Researcher: The surface this antibody Fv covers is a helical stretch and the neighbouring strands and loops of a RelE/ParE family toxin from Acidobacteriota.

The target sequence is MRRLFLLTPEAKSDLEQILLDIAEDSPDTAERLRQEFYEGLQSLGRLPGIGHYHDELLSRKYRFWNFYSYVVAYVWEARPIQVISVVHGARDLAVFFNLRVGQDT

The starting design is VH: EVQLVESGGGLVQPGGSLRLSCAASGFNLRFAHNSWVRQAPGKGLEWVATISAFGGNTYYLDSVKGRFTISRDSSKNTLYLQMNSLRAEDTAVYYCAPLPFKDNDYWGQGTLVTVSS VL: DIQMTQSPSSLSASVGDRVTITCKASQNISQNLAWYQQKPGKAPKTLIYLANSLETGVPSRFSGSGSGTDFTLTISSLQPEDFATYFCLQTESFPFTFGQGTKVEIK

The predicted pose of the binder on its target:
Amino acid sequence: MRRLFLLTPEAKSDLEQILLDIAEDSPDTAERLRQEFYEGLQSLGRLPGIGHYHDELLSRKYRFWNFYSYVVAYVWEARPIQVISVVHGARDLAVFFNLRVGQDT
Amino acid sequence: EVQLVESGGGLVQPGGSLRLSCAASGFNLRFAHNSWVRQAPGKGLEWVATISAFGGNTYYLDSVKGRFTISRDSSKNTLYLQMNSLRAEDTAVYYCAPLPFKDNDYWGQGTLVTVSS
Amino acid sequence: DIQMTQSPSSLSASVGDRVTITCKASQNISQNLAWYQQKPGKAPKTLIYLANSLETGVPSRFSGSGSGTDFTLTISSLQPEDFATYFCLQTESFPFTFGQGTKVEIK
Repeated sequence: MRRLFLLTPEAKSDLEQILLDIAEDSPDTAERLRQEFYEGLQSLGRLPGIGHYHDELLSRKYRFWNFYSYVVAYVWEARPIQVISVVHGARDLAVFFNLRVGQDT
Repeated sequence: EVQLVESGGGLVQPGGSLRLSCAASGFNLRFAHNSWVRQAPGKGLEWVATISAFGGNTYYLDSVKGRFTISRDSSKNTLYLQMNSLRAEDTAVYYCAPLPFKDNDYWGQGTLVTVSS
Repeated sequence: DIQMTQSPSSLSASVGDRVTITCKASQNISQNLAWYQQKPGKAPKTLIYLANSLETGVPSRFSGSGSGTDFTLTISSLQPEDFATYFCLQTESFPFTFGQGTKVEIK
């Protein structure tokens, strides 16, 4: 029906790499997580204000939503919402986002 | 058919505790943002707490923060609200509501919590 | 916190009337607003999400409009099953907040 989210090319690449890594151990788990992620993003698009801010990482143009151990960043006032990254929470998030978005004044 | 059934309400003294449950059938609670919304007798609606879809992000009304805990057991498809240090102003019907999602936007029928000496 | 003010608090109307209910936000909430209907003794149900998107199964006589601070729910031709209390909810930022409600009664 109405798609309430979109993934940037970079976010799509993030997701595919995550799923490939998981699929090496369990292709069934990777496929299940792909479906759950898309359902979760659709729910996020219906209620964009559910995500939280990380002022130390990005400006308030962006909000963050946790999907299991992954951190999802998105432009929350865009319609549809625009997902810019999917990254494991154990990574150096400050370095990751600085490279992805650069300086966001 | 989608159903949400709340339970665990009752009469309790100030300072007491209750645990509310919301059992879902016909859809998976994990796919929705799950909330508790309350309504004092004869009054309007007040949002209490939310747990985000798939994640563990939780959000609370300031007046209940530190006293109430929202949680979800995905294996039982059940949402919980643990309420501690209850006060008279917590008296209300408590609804379990997945916030709007297409065909799964059903609220439960509510469970009454009465906090009275 | 964002305050939501509904108008009117109540109204009386006849079947077939056009009914307009407004919500005003204390600050810009973009389109992060939902409308709910509640009948006596029943749980609320969603009518509109994201200000103007009609929920599945809701009759087309219901419509929502507005952005920023001023929002309107319109019932184009009131039906007997529409006598209820209506609430708006802002979802721009936590804490999410409801309007006080508008009771629509039989004239």

Numbering runs sequentially along each chain, with HC for heavy and LC for light. How should I read the results?

Modeller: The structures and outcomes, however plausible, are computed rather than measured. Each mutant is compared with the working design, the best so far.

Researcher: What does LC L50R do in CDR-L2?

Modeller: It ranks about the same, so leucine stays. Leucine packs on target P48. Arginine keeps that contact and adds packing and a backbone hydrogen bond with target R79, but brings two positive charges together, which may cancel the gain.

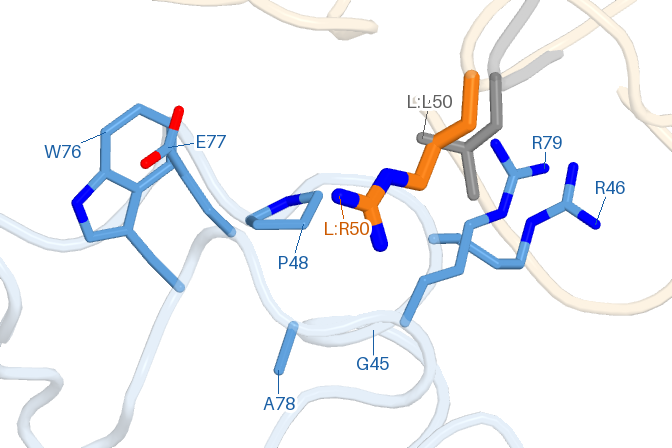
LC L50R near target R46, P48 and R79, with the old side chain gray, the new one orange and target residues blue. The close-ups each come from a single predicted structure, whose polar contacts are dashed; the description keeps to bonds found in a majority of the models.

Researcher: And the opposite charge, LC L50D?

Modeller: Predicted affinity is essentially unchanged. Aspartate trades the P48 packing for salt bridges with target R2 and R46. The pose shifts, however, and HC R30 loses its salt bridge with target E36, so gains and losses may balance.

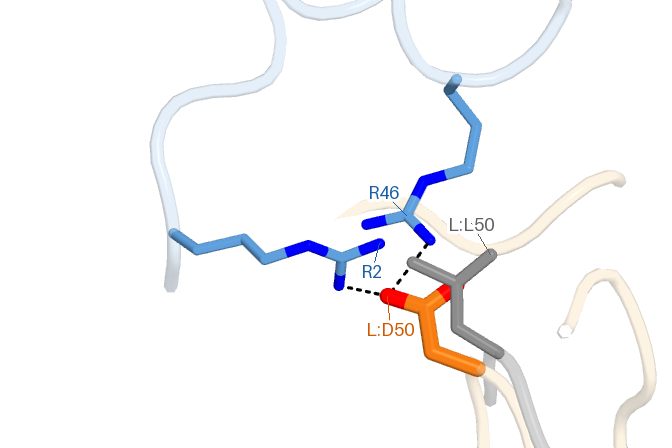
LC L50D with target R2 and R46, the old binder laid onto the new pose.

Researcher: How does HC H33M fare in CDR-H1?

Modeller: It ranks lower and is dropped. Histidine packs on target S43, L47 and I50 and hydrogen-bonds to the S43 backbone. With methionine, the complex cannot be placed reliably. A flexible chain may fit less well than the compact ring, but that is conjecture.

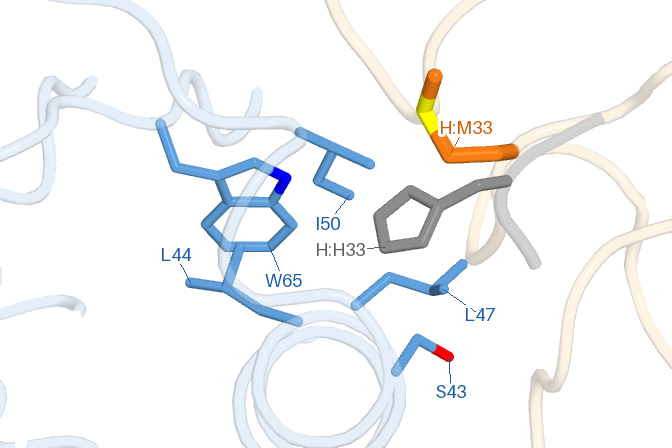
HC H33M among target S43, L47, I50 and W65.

Researcher: What about LC E92V in CDR-L3?

Modeller: Predicted affinity increases, and this becomes the working design. Glutamate packs on target W76 and makes a backbone hydrogen bond to target R63, but sits near the negative target E77. Valine keeps both contacts and probably helps by removing the repulsion. LC Q31, L50 and N52 also gain hydrogen bonds to target R79.

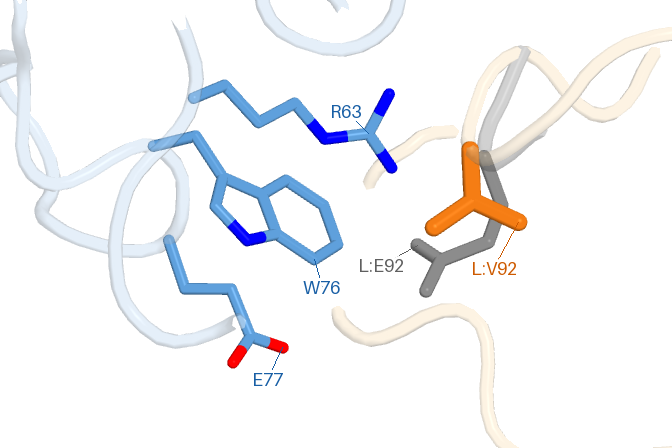
LC E92V beside target R63, W76 and E77.

Researcher: What happens with HC F54I in CDR-H2?

Modeller: The mutant is predicted to bind more weakly, so phenylalanine stays. The ring spans target E36, G40, W65, F67 and Y68, whereas isoleucine reaches only the three aromatics. The backbone hydrogen bonds from HC A53 and G55 to target W65 and N66 also disappear, though lost contacts need not be the cause.

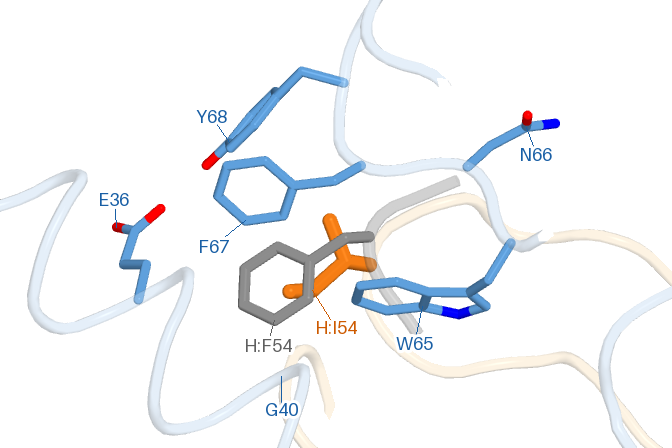
HC F54I with target E36, G40, W65, F67 and Y68.

Researcher: And HC L99F in CDR-H3?

Modeller: The ranking holds steady. In the working design, leucine only grazes target L47, and phenylalanine finds no lasting contact. The extra bulk seems to have nothing to pack against, and it is not kept.

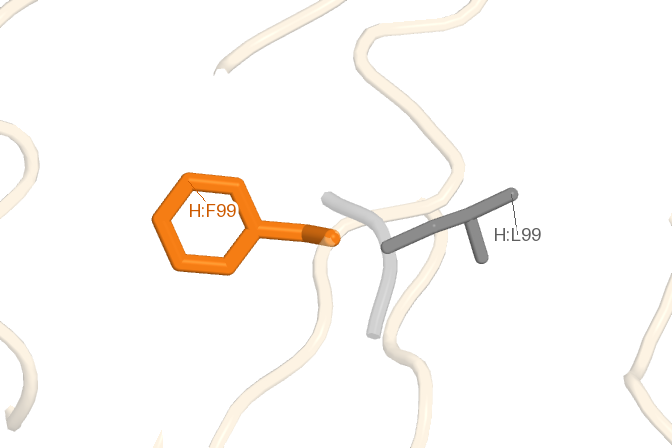
HC L99F, with no target residue close enough to be drawn.

Researcher: What does HC N57S do in CDR-H2?

Modeller: It leaves predicted affinity about level, and asparagine stays. The shorter serine gives up a hydrogen bond to target N66 and only brushes that residue. Either the bond is worth little, or new contacts, such as a salt bridge from HC D105 to target R46, compensate.

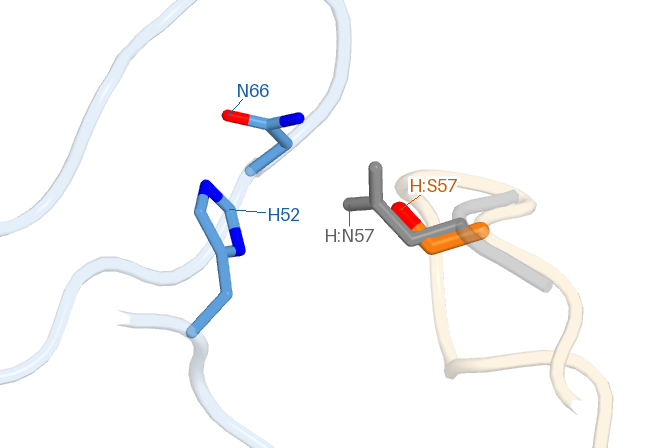
HC N57S near target H52 and N66.

Researcher: How about HC P100A in CDR-H3?

Modeller: This mutant ranks higher, so the edit joins LC E92V in the working design. Proline packs on target R46, while alanine packs on both R46 and L47. Removing proline's ring may let the loop settle closer to the target helix.

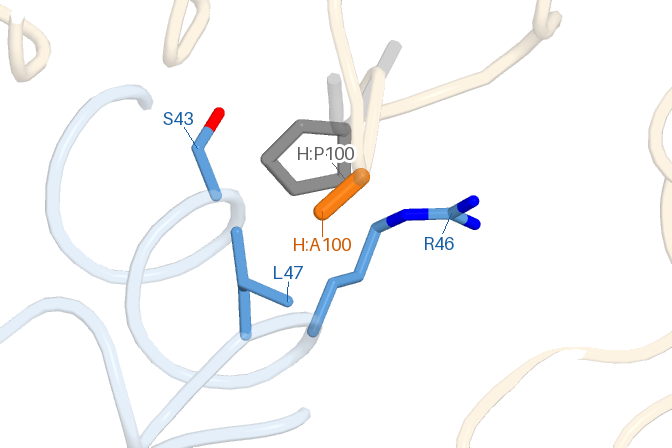
HC P100A against target S43, R46 and L47.

Researcher: And LC S30L in CDR-L1?

Modeller: It is predicted to bind about as tightly, and is not carried forward. Serine makes only glancing contact with target E77, whereas leucine packs on both W76 and E77. Perhaps covering a charged residue offsets what the tryptophan contact offers.

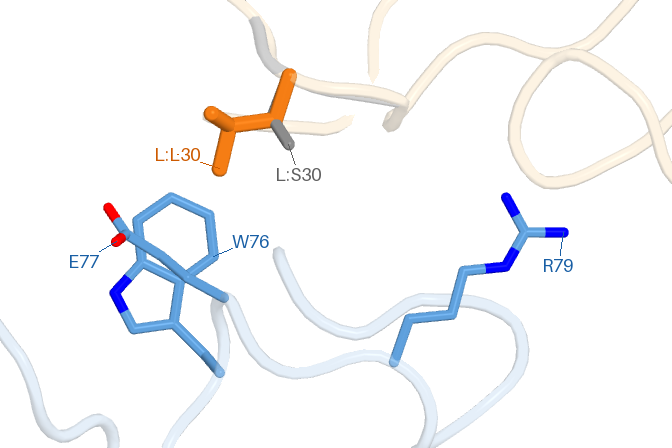
LC S30L near target W76, E77 and R79.

Researcher: What does HC F31R bring to CDR-H1?

Modeller: There is no real change in rank, so phenylalanine stays. It packs on target E36 and E39, and arginine forms salt bridges with both. Each keeps the backbone hydrogen bond to target S43. Charged groups must shed water to pair, which may explain why the bridges merely match the packing.

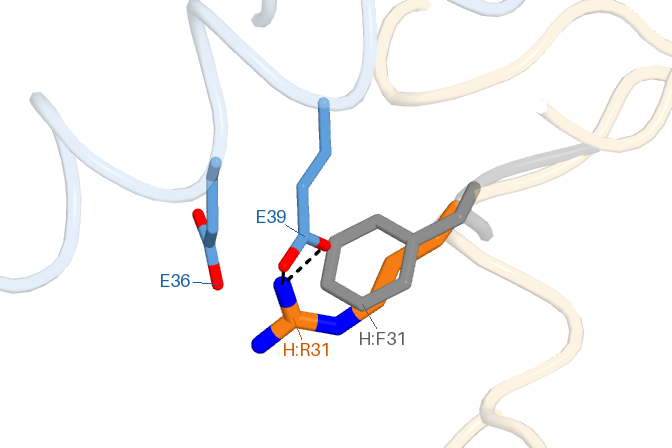
HC F31R facing target E36 and E39.

Researcher: How does LC N32L fare in CDR-L1?

Modeller: The mutant is predicted to bind more tightly and becomes the working design. Asparagine hydrogen-bonds to target R79, whereas leucine packs on target P48 and W76. A nonpolar side chain plausibly suits those two rings better, and R79 gains another partner in LC N52.

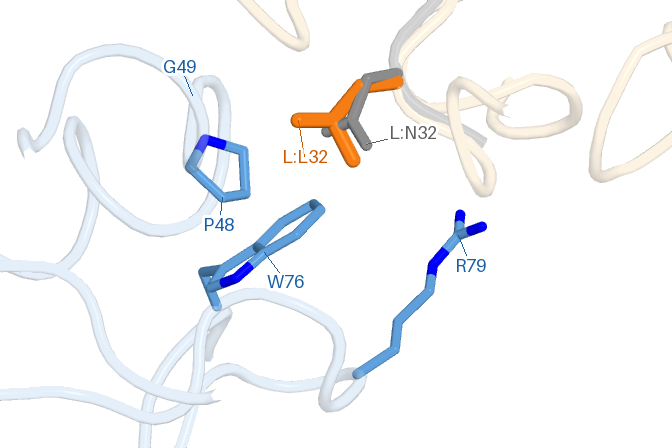
LC N32L with target P48, W76 and R79.

Researcher: What about HC L99I in CDR-H3?

Modeller: It ranks alongside the working design, which is retained. Leucine lightly touches target R46 and L47, and isoleucine packs on L47. Together with the phenylalanine result, this suggests the position cares little about hydrophobic shape.

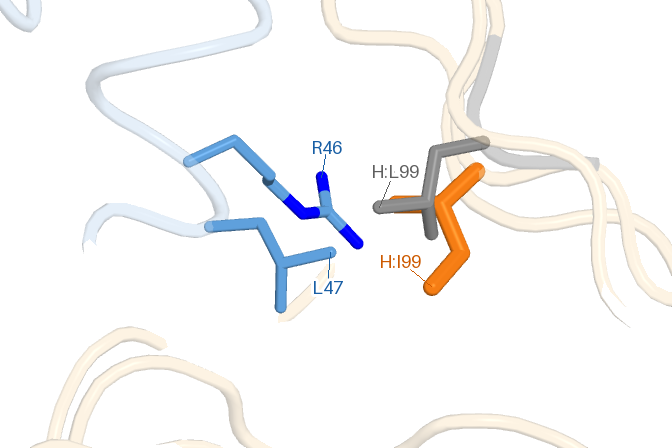
HC L99I near target R46 and L47.

Researcher: And HC F54N in CDR-H2?

Modeller: Predicted affinity stays about the same, and the edit is not kept. Of the ring's broad packing, asparagine retains only target F67, and neighbouring hydrogen bonds to target W65 and N66 vanish. The contacts do not explain why this is tolerated when isoleucine ranks lower, although the working design has changed in between.

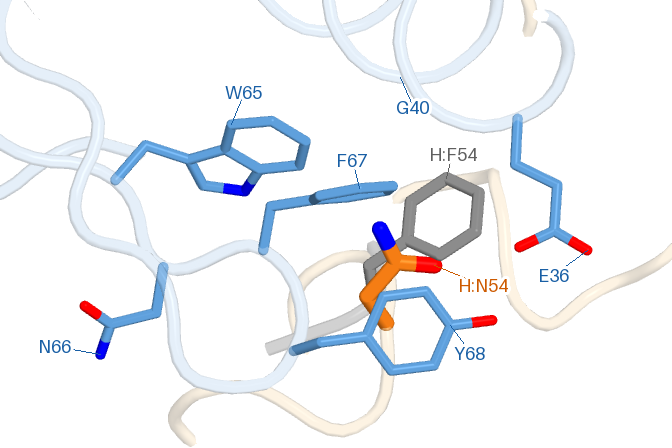
HC F54N with target E36, G40, W65, F67 and Y68.

Researcher: What happens with HC Y59Q in CDR-H2?

Modeller: Its rank is much the same, so tyrosine stays. The ring now only skims target I50 and H52, and glutamine makes no consistent contact. There is probably little to lose here.

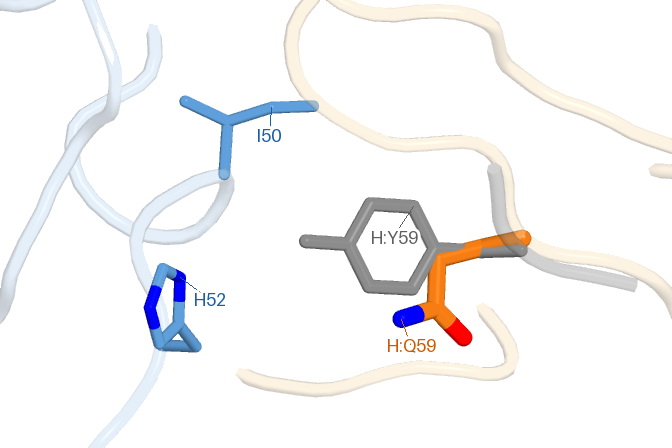
HC Y59Q near target I50 and H52.

Researcher: And HC N57Y in the same loop?

Modeller: Predicted affinity hardly moves, leaving the working design as it is. Tyrosine keeps the hydrogen bond to target N66 and adds packing on H52 and N66, while HC G55 loses its backbone bond to N66. As with serine, the position appears tolerant.

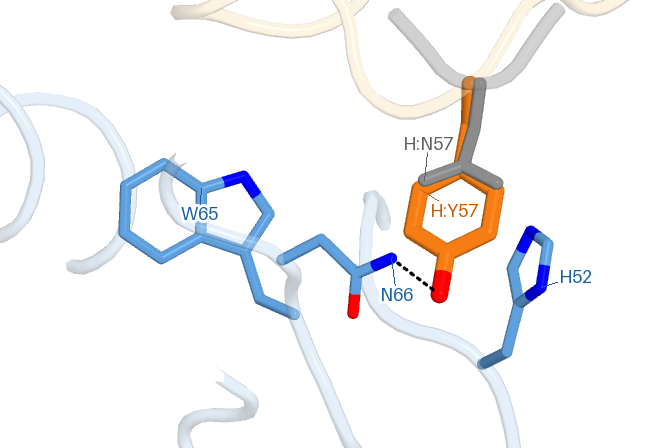
HC N57Y beside target H52, W65 and N66.

Researcher: Which design is best overall?

Modeller: It carries LC E92V + HC P100A + LC N32L, ranks far higher than the start and has a confidently predicted interface.

Its sequence is VH: EVQLVESGGGLVQPGGSLRLSCAASGFNLRFAHNSWVRQAPGKGLEWVATISAFGGNTYYLDSVKGRFTISRDSSKNTLYLQMNSLRAEDTAVYYCAPLAFKDNDYWGQGTLVTVSS VL: DIQMTQSPSSLSASVGDRVTITCKASQNISQLLAWYQQKPGKAPKTLIYLANSLETGVPSRFSGSGSGTDFTLTISSLQPEDFATYFCLQTVSFPFTFGQGTKVEIK

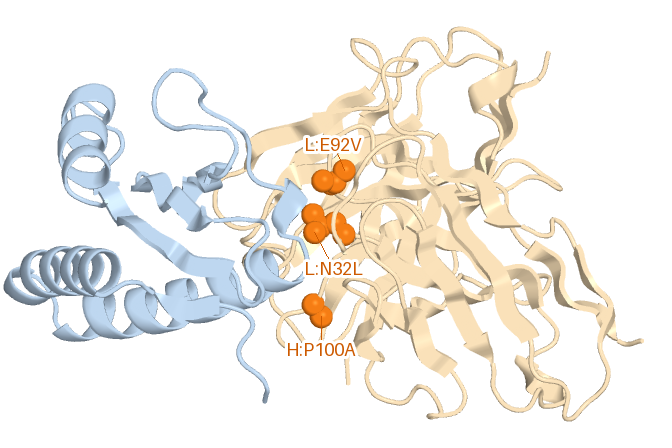
The final complex, target pale blue and binder pale orange, with side chains that differ from the start as orange spheres.

Researcher: So what does this target want from a binder?

Modeller: The predictions favor uncharged, nonpolar side chains around target P48 and W76, with leucine at LC 32 and valine at LC 92. Near target R46 and L47, they prefer alanine to proline at HC 100. HC H33 is worth keeping against target S43, L47 and I50, with LC F94 and F96 also covering I50. HC F54 fits the target's aromatic patch, though asparagine is tolerated there.

Around this packing, HC R30 and LC E55 form salt bridges with target E36 and R46, and polar LC residues surround target R79. The extra salt bridges or bulk tried at HC 31, 57 and 99 and LC 30 and 50 bring no clear predicted gain. The predictions argue against a negative charge at LC 92 beside target E77, methionine at HC 33 and isoleucine at HC 54.